# Mutating a minibinder against an MmcQ/YjbR family protein

The target is an MmcQ/YjbR family DNA-binding protein from Bacteroidales.

Target sequence: MNIEDFRDYCLSMDGVTEKTPFGKFARRYDSILVFYVLDHMFCFVDMDDFTSVTVKSTPDEVDEIRMVHSSVSNPINRSLHHWIQLNLNGDISNSEIYTLVKRAYYIVKAKYTGKTK

Starting binder sequence: PLSDEEFIKEARREFKTDPLLRSFFEMFEGYTEEQIIEMALEKYKRNGRKGSVLEALYAVLLDFFDKFILHNQ

Backbone model:
Amino acid sequence: MNIEDFRDYCLSMDGVTEKTPFGKFARRYDSILVFYVLDHMFCFVDMDDFTSVTVKSTPDEVDEIRMVHSSVSNPINRSLHHWIQLNLNGDISNSEIYTLVKRAYYIVKAKYTGKTK
Amino acid sequence: PLSDEEFIKEARREFKTDPLLRSFFEMFEGYTEEQIIEMALEKYKRNGRKGSVLEALYAVLLDFFDKFILHNQ
């Protein structure tokens, strides 16, 4: 899949917005595209180097997915235990990537539904 | 310049009122707000208590984020 197909999929989900929020801090972040639901991040990619997709998850699901797929990595920093990096050139199908993106959307939506403060 | 107590009070307010800060912090669920605030206070104090509370908070979070971006590339 290419970045345009991926972007279209994310934006097809109800209430999803996209921003490039980190370029104001440094030019090297200009290409980081972030997808939000209820104003909370659930997915991000590098538009200039579209080789992976990083999605919101849970520690239990991260462990389960890693047991099945060698192409799934944890971020190096343990502070991202609730995020999973999906390598696009690995053993994960496009269909499964889209499924995990949709799970990320619902994880965040469920977490923040009804929180207006 | 702000005292330690004034800095901490303002930093807690920023977490409640700045959506980008909140969303960015949420990426780093291995840390509490208080841990991030303490790291930011340390940066503020090392900088002679100059600059804003918000700038110090973002400096901490960007250090973490830069490691993820550089390593994942």

All structures and binding effects described here are computed predictions, not measurements.

## Round 1: Leu62Asp

Binder Leu62, in helix 4, rests against target Phe25. Relative to the starting design, our first incumbent, Leu62Asp is predicted to reduce binding and is dropped. The variant cannot be placed reliably on the target, so its contacts are unknown. A carboxylate is probably costly to strip of water beside an aromatic ring.

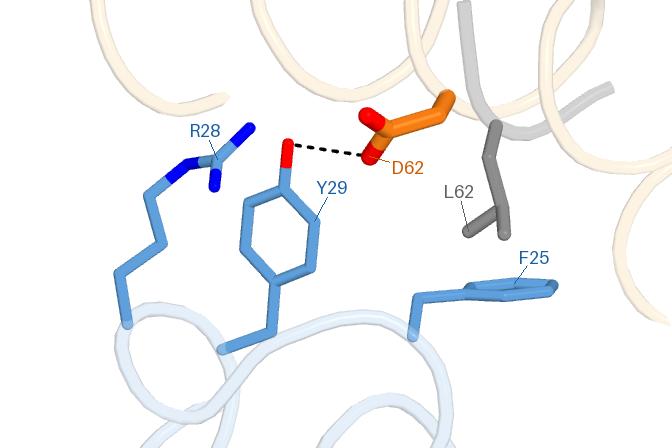
Leu62Asp, with the old side chain in gray, the new one in orange, and target Phe25, Arg28 and Tyr29 in blue. In every panel, a dashed line is a polar contact in that particular model; the text counts only contacts that most of the models share.

## Round 2: Ile69Ala

Binder Ile69, in helix 4, touches target Tyr29 and Ile32. When Ile69Ala is introduced, predicted binding holds steady, and the incumbent stays. The variant's pose is uncertain, but the tolerated truncation suggests that isoleucine contributes little here.

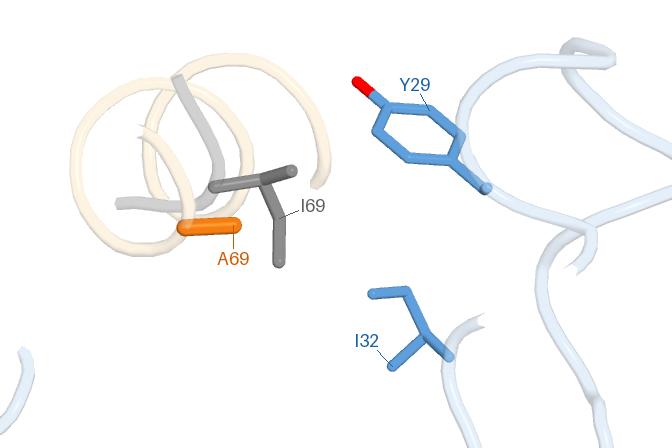
Ile69Ala beside target Tyr29 and Ile32.

## Round 3: Ser23Ala + Gly30Asp

Binder Ser23, in helix 2, grazes target Tyr36, Asp39, His40 and Met41, while Gly30, in the following loop, brushes target Ser79. In the double variant, modelled binding is about as strong as in the incumbent, and neither mutation is kept.

Ala23 retains only a faint contact with target Met41. Asp30 meets target Ser79 and hydrogen-bonds to His81 and the Leu80 backbone, and binder Phe68 picks up target Ile76. The new bonds may only repay the cost of desolvating aspartate, or the mutations may offset each other.

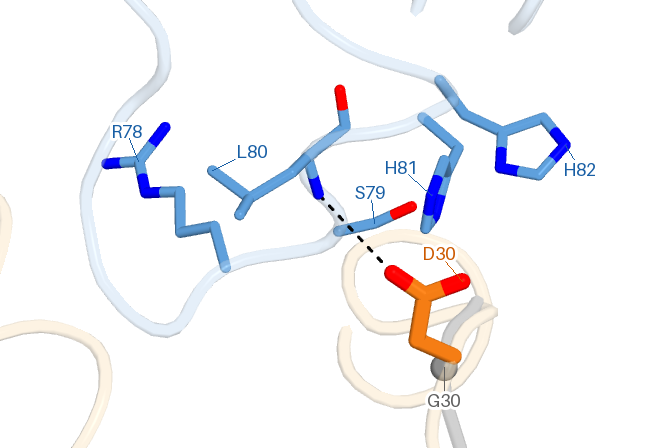
Gly30Asp with the target stretch from Arg78 to His82.

## Round 4: Ser23Tyr

Binder Ser23 sits lightly against target Tyr36 and the stretch from Asp39 to Met41. Ser23Tyr, placed in the incumbent, shifts predicted binding unfavorably and is discarded. No dependable pose emerges. Since alanine is tolerated in round 3, the likely problem is too little room for a ring.

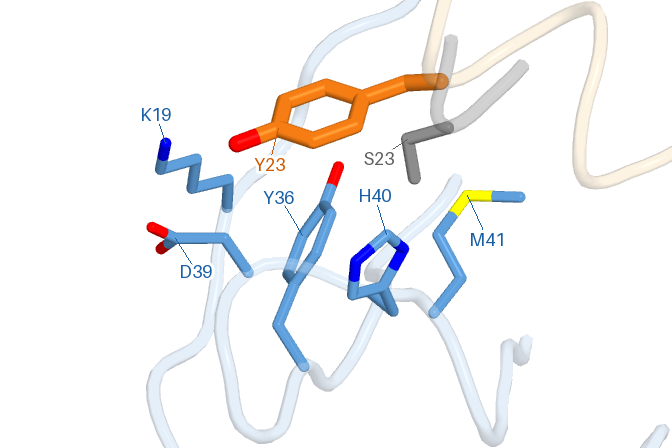
Ser23Tyr among target Lys19, Tyr36, Asp39, His40 and Met41.

## Round 5: Phe65Ile

Binder Phe65, in helix 4, lies against target Phe22 and Tyr29. Phe65Ile does essentially nothing to predicted binding, so phenylalanine stays. Ile65 keeps both partners. Binder Lys67 gains target Ile76, while binder Phe68 trades target Asn77 for Trp83 and a backbone hydrogen bond with Gln85. In this design, hydrophobic bulk at position 65 seems sufficient without aromaticity.

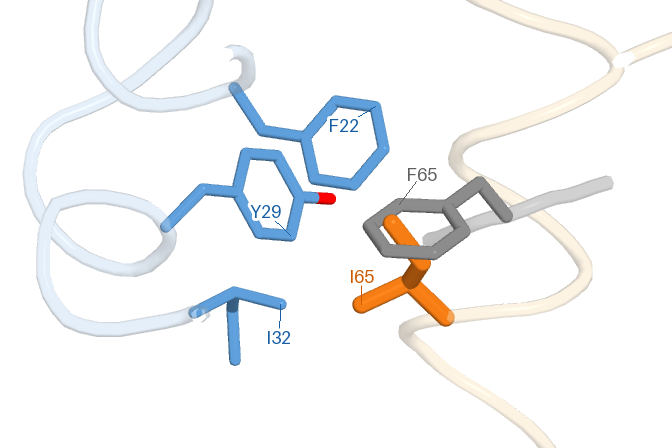
Phe65Ile with target Phe22, Tyr29 and Ile32.

## Round 6: Pro19Val + Asp66Glu + Ile69Phe

Binder Pro19, in helix 2, has no lasting target contact. In helix 4, Asp66 forms a salt bridge with target Arg28 and both touches and hydrogen-bonds to Tyr29, while Ile69 meets target Tyr29 and Ile32. When the three mutations are introduced, predicted binding improves greatly, and this variant becomes the incumbent.

Val19 reaches target Asp39, and Glu66 preserves the aspartate's interactions. Phe69 settles among different partners, target Phe44, Thr54, Leu80 and Trp83. Binder Leu20 gains target Lys19, binder Leu54 and Glu55 gain target Phe25, and binder Phe65 loses target Tyr29. A ring filling a largely hydrophobic pocket is a plausible explanation, but no variant isolates any of these mutations.

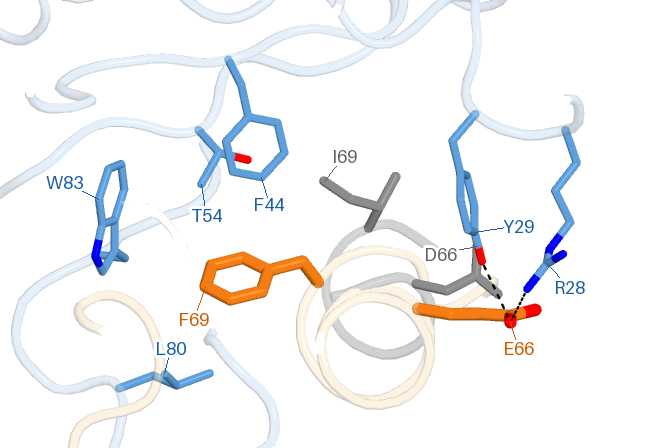
Ile69Phe and Asp66Glu, with the old binder laid onto the new pose, near target Arg28, Tyr29, Phe44, Thr54, Leu80 and Trp83.

## Round 7: His71Gly

Binder His71, just beyond helix 4, contacts target Ile76. In the His71Gly variant, computed binding is weaker than in the incumbent, so histidine stays. Gly71 makes no persistent contact. Binder Phe24 gains target Pro21, but binder Leu62 loses target Phe25, and the salt bridge from Glu66 to target Arg28 breaks. Glycine may loosen the helix end as well as removing a contact.

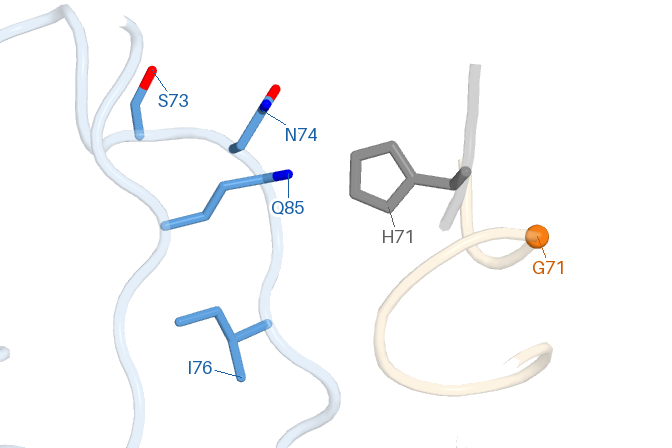
His71Gly near target Ser73, Asn74, Ile76 and Gln85.

## Round 8: Glu26Gln + Phe65Ala + Lys67Ile

Binder Glu26 hydrogen-bonds to target Tyr112, Phe65 now nestles among target Phe22, Ile32 and Phe44, and Lys67 skims target Ile76. Together the mutations shift predicted binding very unfavorably, and all are dropped. The complex has no trustworthy pose. Alanine at 65 would probably leave a hydrophobic cavity, though the other two mutations could share the blame.

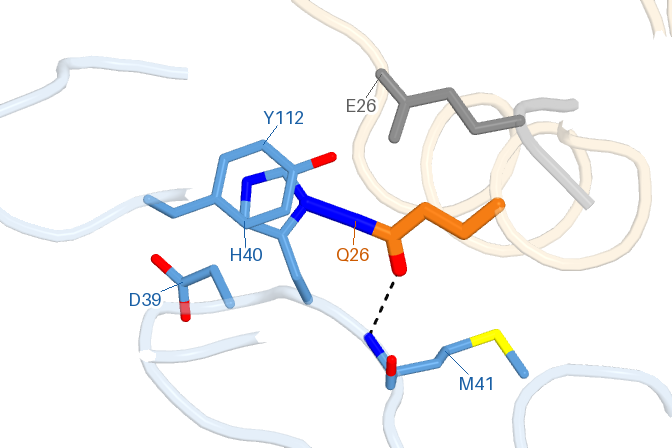
Glu26Gln with target Asp39, His40, Met41 and Tyr112.

## Round 9: Leu54Val

Binder Leu54, in helix 4, leans on target Phe25. Leu54Val is predicted to improve binding and joins the incumbent. Val54 touches the same ring, so the contacts do not explain the gain.

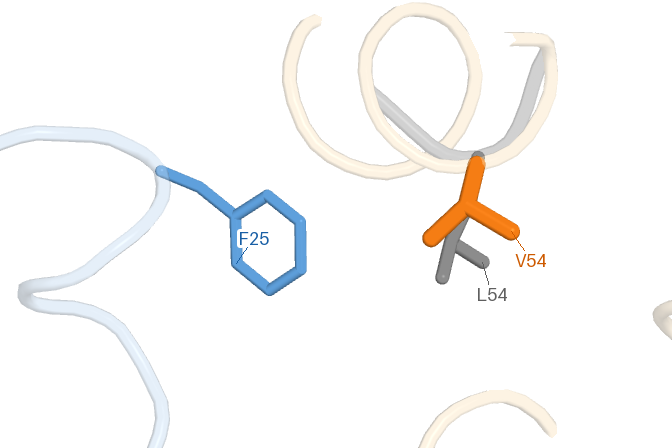
Leu54Val beside target Phe25.

## Round 10: Gly30Asp

Binder Gly30 has no stable target partner in the incumbent. When Gly30Asp is introduced alone, predicted binding declines sharply, and glycine is retained.

Asp30 only grazes target Ser79 and His81. Binder Glu29 gains a salt bridge with target Lys111 but loses target Leu80 and its hydrogen bond to the His82 backbone. Binder Ser23 loses its bond to the target Met41 backbone. Aspartate may disturb the loop in this pose without earning the hydrogen bonds seen in round 3, where the surrounding sequence differs.

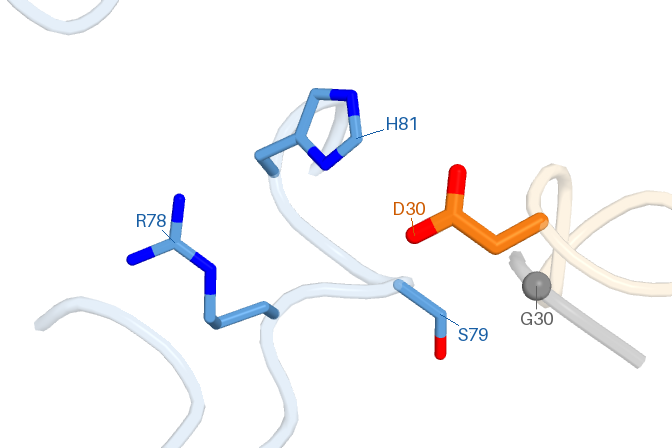
Gly30Asp near target Arg78, Ser79 and His81.

## Round 11: Val19Arg + Leu62Val

Binder Val19 touches target Asp39, and Leu62 sits among target Phe22, Phe25 and Tyr29. In the double variant, modelled binding is far weaker than in the incumbent, and both mutations are rejected.

Arg19 keeps target Asp39 and reaches Lys117, hydrogen-bonding to its backbone. Val62 exchanges target Phe25 for Ala26. Binder Phe24 and Leu61 gain target Pro21 and Phe22, respectively, but Phe69 loses target Trp83 and Glu29 its bond to the target His82 backbone. Valine may be too short to span the aromatic cluster, although its effect cannot be separated from arginine's.

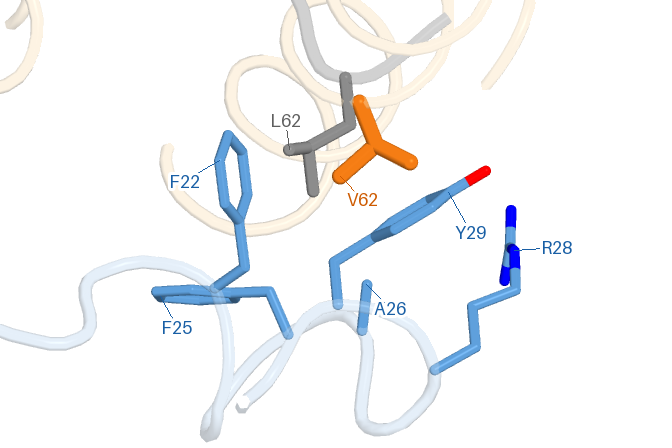
Leu62Val among target Phe22, Phe25, Ala26, Arg28 and Tyr29.

## Round 12: Phe24Tyr + Tyr58Phe + Glu66Arg

Binder Phe24 contacts target Phe22, Tyr58 contacts target Phe22 and Phe25, and Glu66 engages target Arg28 and Tyr29. Placed in the incumbent, these mutations shift predicted binding far downward, and none is kept. No pose is reliable enough to read. Arg66 would plausibly repel target Arg28, but adding a hydroxyl to one ring and removing it from another may also matter.

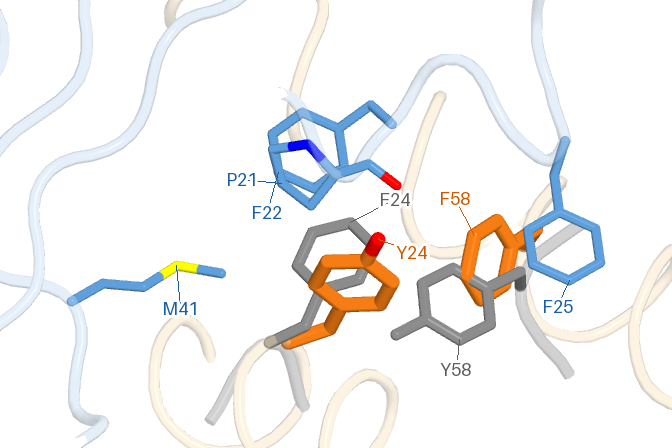
Phe24Tyr and Tyr58Phe with target Pro21, Phe22, Phe25 and Met41.

## Round 13: Val19Leu

Binder Val19 rests on target Asp39. Val19Leu is predicted to reduce binding greatly, so valine stays. Leu19 finds no consistent partner, binder Leu20 moves from target Lys19 to Pro21, and binder Glu55 loses target Phe25. Compact, branched valine may fit where longer side chains do not, which would also agree with round 11.

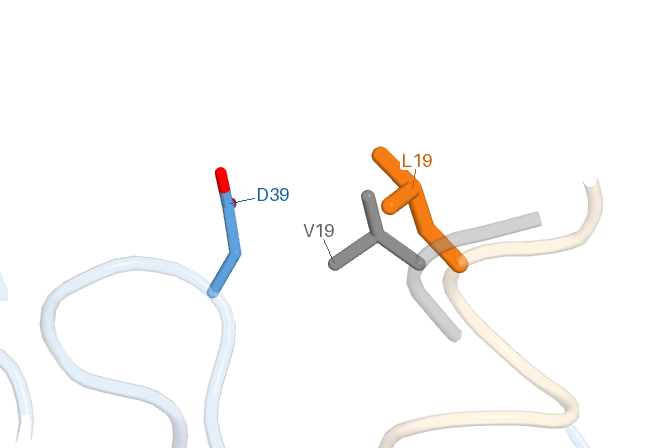
Val19Leu beside target Asp39.

## Round 14: Phe28Tyr + Glu66Asn + Lys67Arg

Binder Phe28 and Lys67 lightly touch target Leu80 and Ile76, respectively, while Glu66 pairs with target Arg28 and hydrogen-bonds to Tyr29. When the three mutations are introduced, predicted binding declines steeply, and the incumbent stands.

The binder shifts position. Tyr28 meets target Ser79 and Arg67 meets target Ile76, but Asn66 only brushes target Tyr29. Among other rearrangements, binder Glu29 trades target Leu80 and the His82 backbone for a salt bridge with Lys56, and binder Glu55 leaves target Phe25. Losing the acid at 66 is a likely contributor, though it is not tested alone.

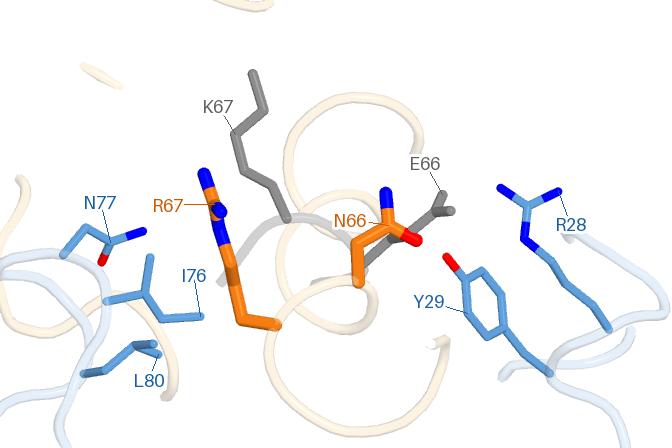
Glu66Asn and Lys67Arg with target Arg28, Tyr29, Ile76, Asn77 and Leu80.

## Round 15: Glu55Arg

Binder Glu55, in helix 4, lies along target Phe25. In the Glu55Arg variant, computed binding is about as strong as in the incumbent, which keeps glutamate. Arg55 still touches target Phe25 and adds a hydrogen bond to the Lys24 backbone, while binder Leu20 gains target Asp39. The tolerated charge reversal suggests that the contact relies on the aliphatic stem both residues share.

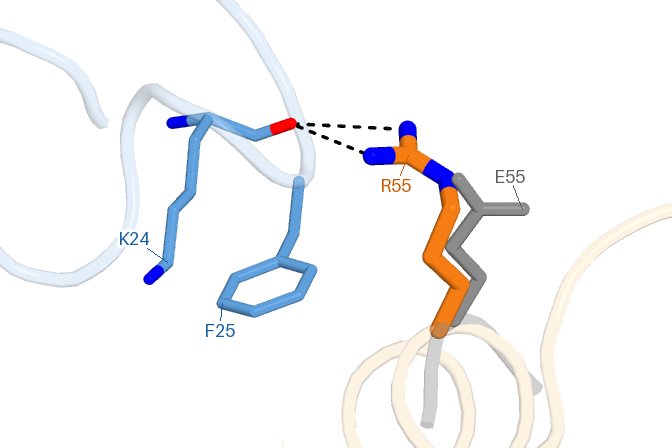
Glu55Arg beside target Lys24 and Phe25.

## Round 16: Phe24Tyr

Binder Phe24, in helix 2, sits against target Phe22. On its own, Phe24Tyr shifts predicted binding very unfavorably and is dropped.

Tyr24 leaves target Phe22 for Pro21 and Met41, hydrogen-bonding to Tyr36 and the Pro21 backbone. Binder Leu62 slips from target Phe25 to Ala26. Satisfying the hydroxyl apparently costs more in aromatic packing than the new bonds return. This mutation could also account for much of the loss in round 12.

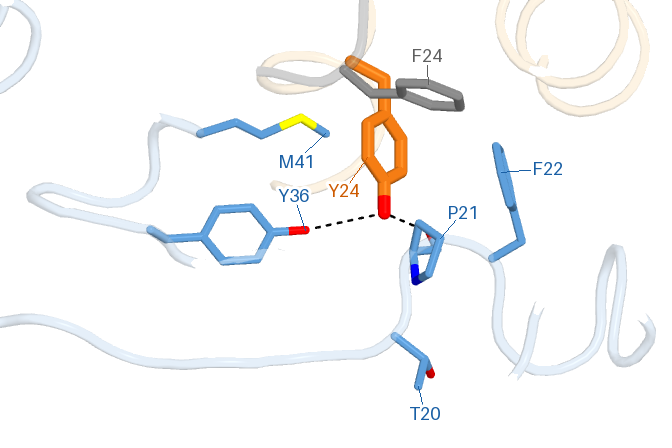
Phe24Tyr among target Thr20, Pro21, Phe22, Tyr36 and Met41.

## Round 17: Phe25Ala + Phe68Tyr

The binder's own Phe25, in helix 2, has no sustained target contact, and its Phe68, in helix 4, touches target Leu80. The pair of mutations is predicted to improve binding, and both are carried forward.

Ala25 also lacks a target partner, while Tyr68 contacts target Asn77 as well as Leu80. Binder Leu20 gains target Asp39, and Glu66 loses its packing against target Tyr29 but keeps the hydrogen bond. Tyrosine may suit this partly polar target loop, though an indirect effect of Ala25 is also possible.

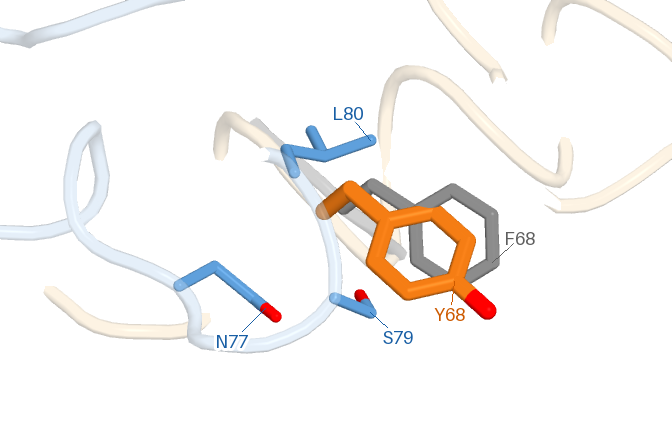
Phe68Tyr with target Asn77, Ser79 and Leu80.

## The final design

The best design overall carries Pro19Val + Phe25Ala + Leu54Val + Asp66Glu + Phe68Tyr + Ile69Phe. It is predicted to bind far better than the starting design, and its interface is modelled with confidence.

Final binder sequence: PLSDEEFIKEARREFKTDVLLRSFAEMFEGYTEEQIIEMALEKYKRNGRKGSVVEALYAVLLDFFEKYFLHNQ

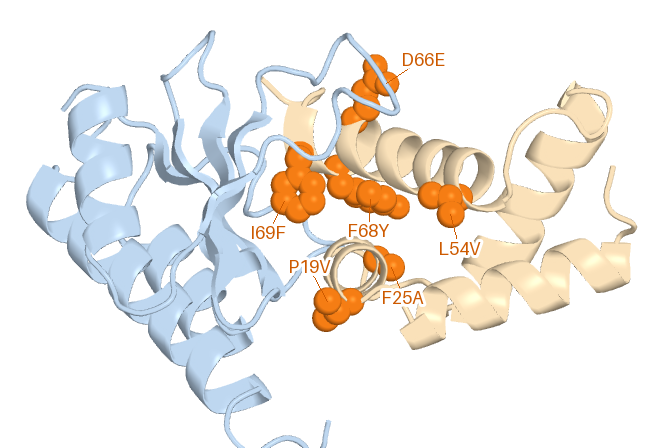
The final complex, with the target in pale blue, the binder in pale orange, and side chains that differ from the start as orange spheres.

## What this target wants from a binder

The predictions favor a hydrophobic face built from binder helices 2 and 4. Binder Phe24, Val54, Tyr58, Leu62 and Phe65 cover the target's aromatic patch of Phe22, Phe25 and Tyr29. Position 24 prefers phenylalanine to tyrosine, 54 prefers valine to leucine, 62 does best with leucine, and 65 appears to need nonpolar bulk. Binder Met27 and Phe69 meet target Phe44 and Trp83, with binder Tyr68 against target Asn77 and Leu80. Support for Phe69 and Tyr68 comes only from combined mutations.

Around this core, the favored designs have valine at binder position 19, a small residue at 23, glycine at 30, histidine at 71, and an acid at 66 facing target Arg28. Binder Glu26 and Glu29 hydrogen-bond to target Tyr112 and His82, respectively, and position 55 accepts either charge.

The predictions argue against charge at 62, a hydroxyl on the ring at 24, a bulky ring at 23, longer side chains at 19 and glycine at 71. They also disfavor new hydrogen bonds or salt bridges that come at the expense of existing hydrophobic contacts.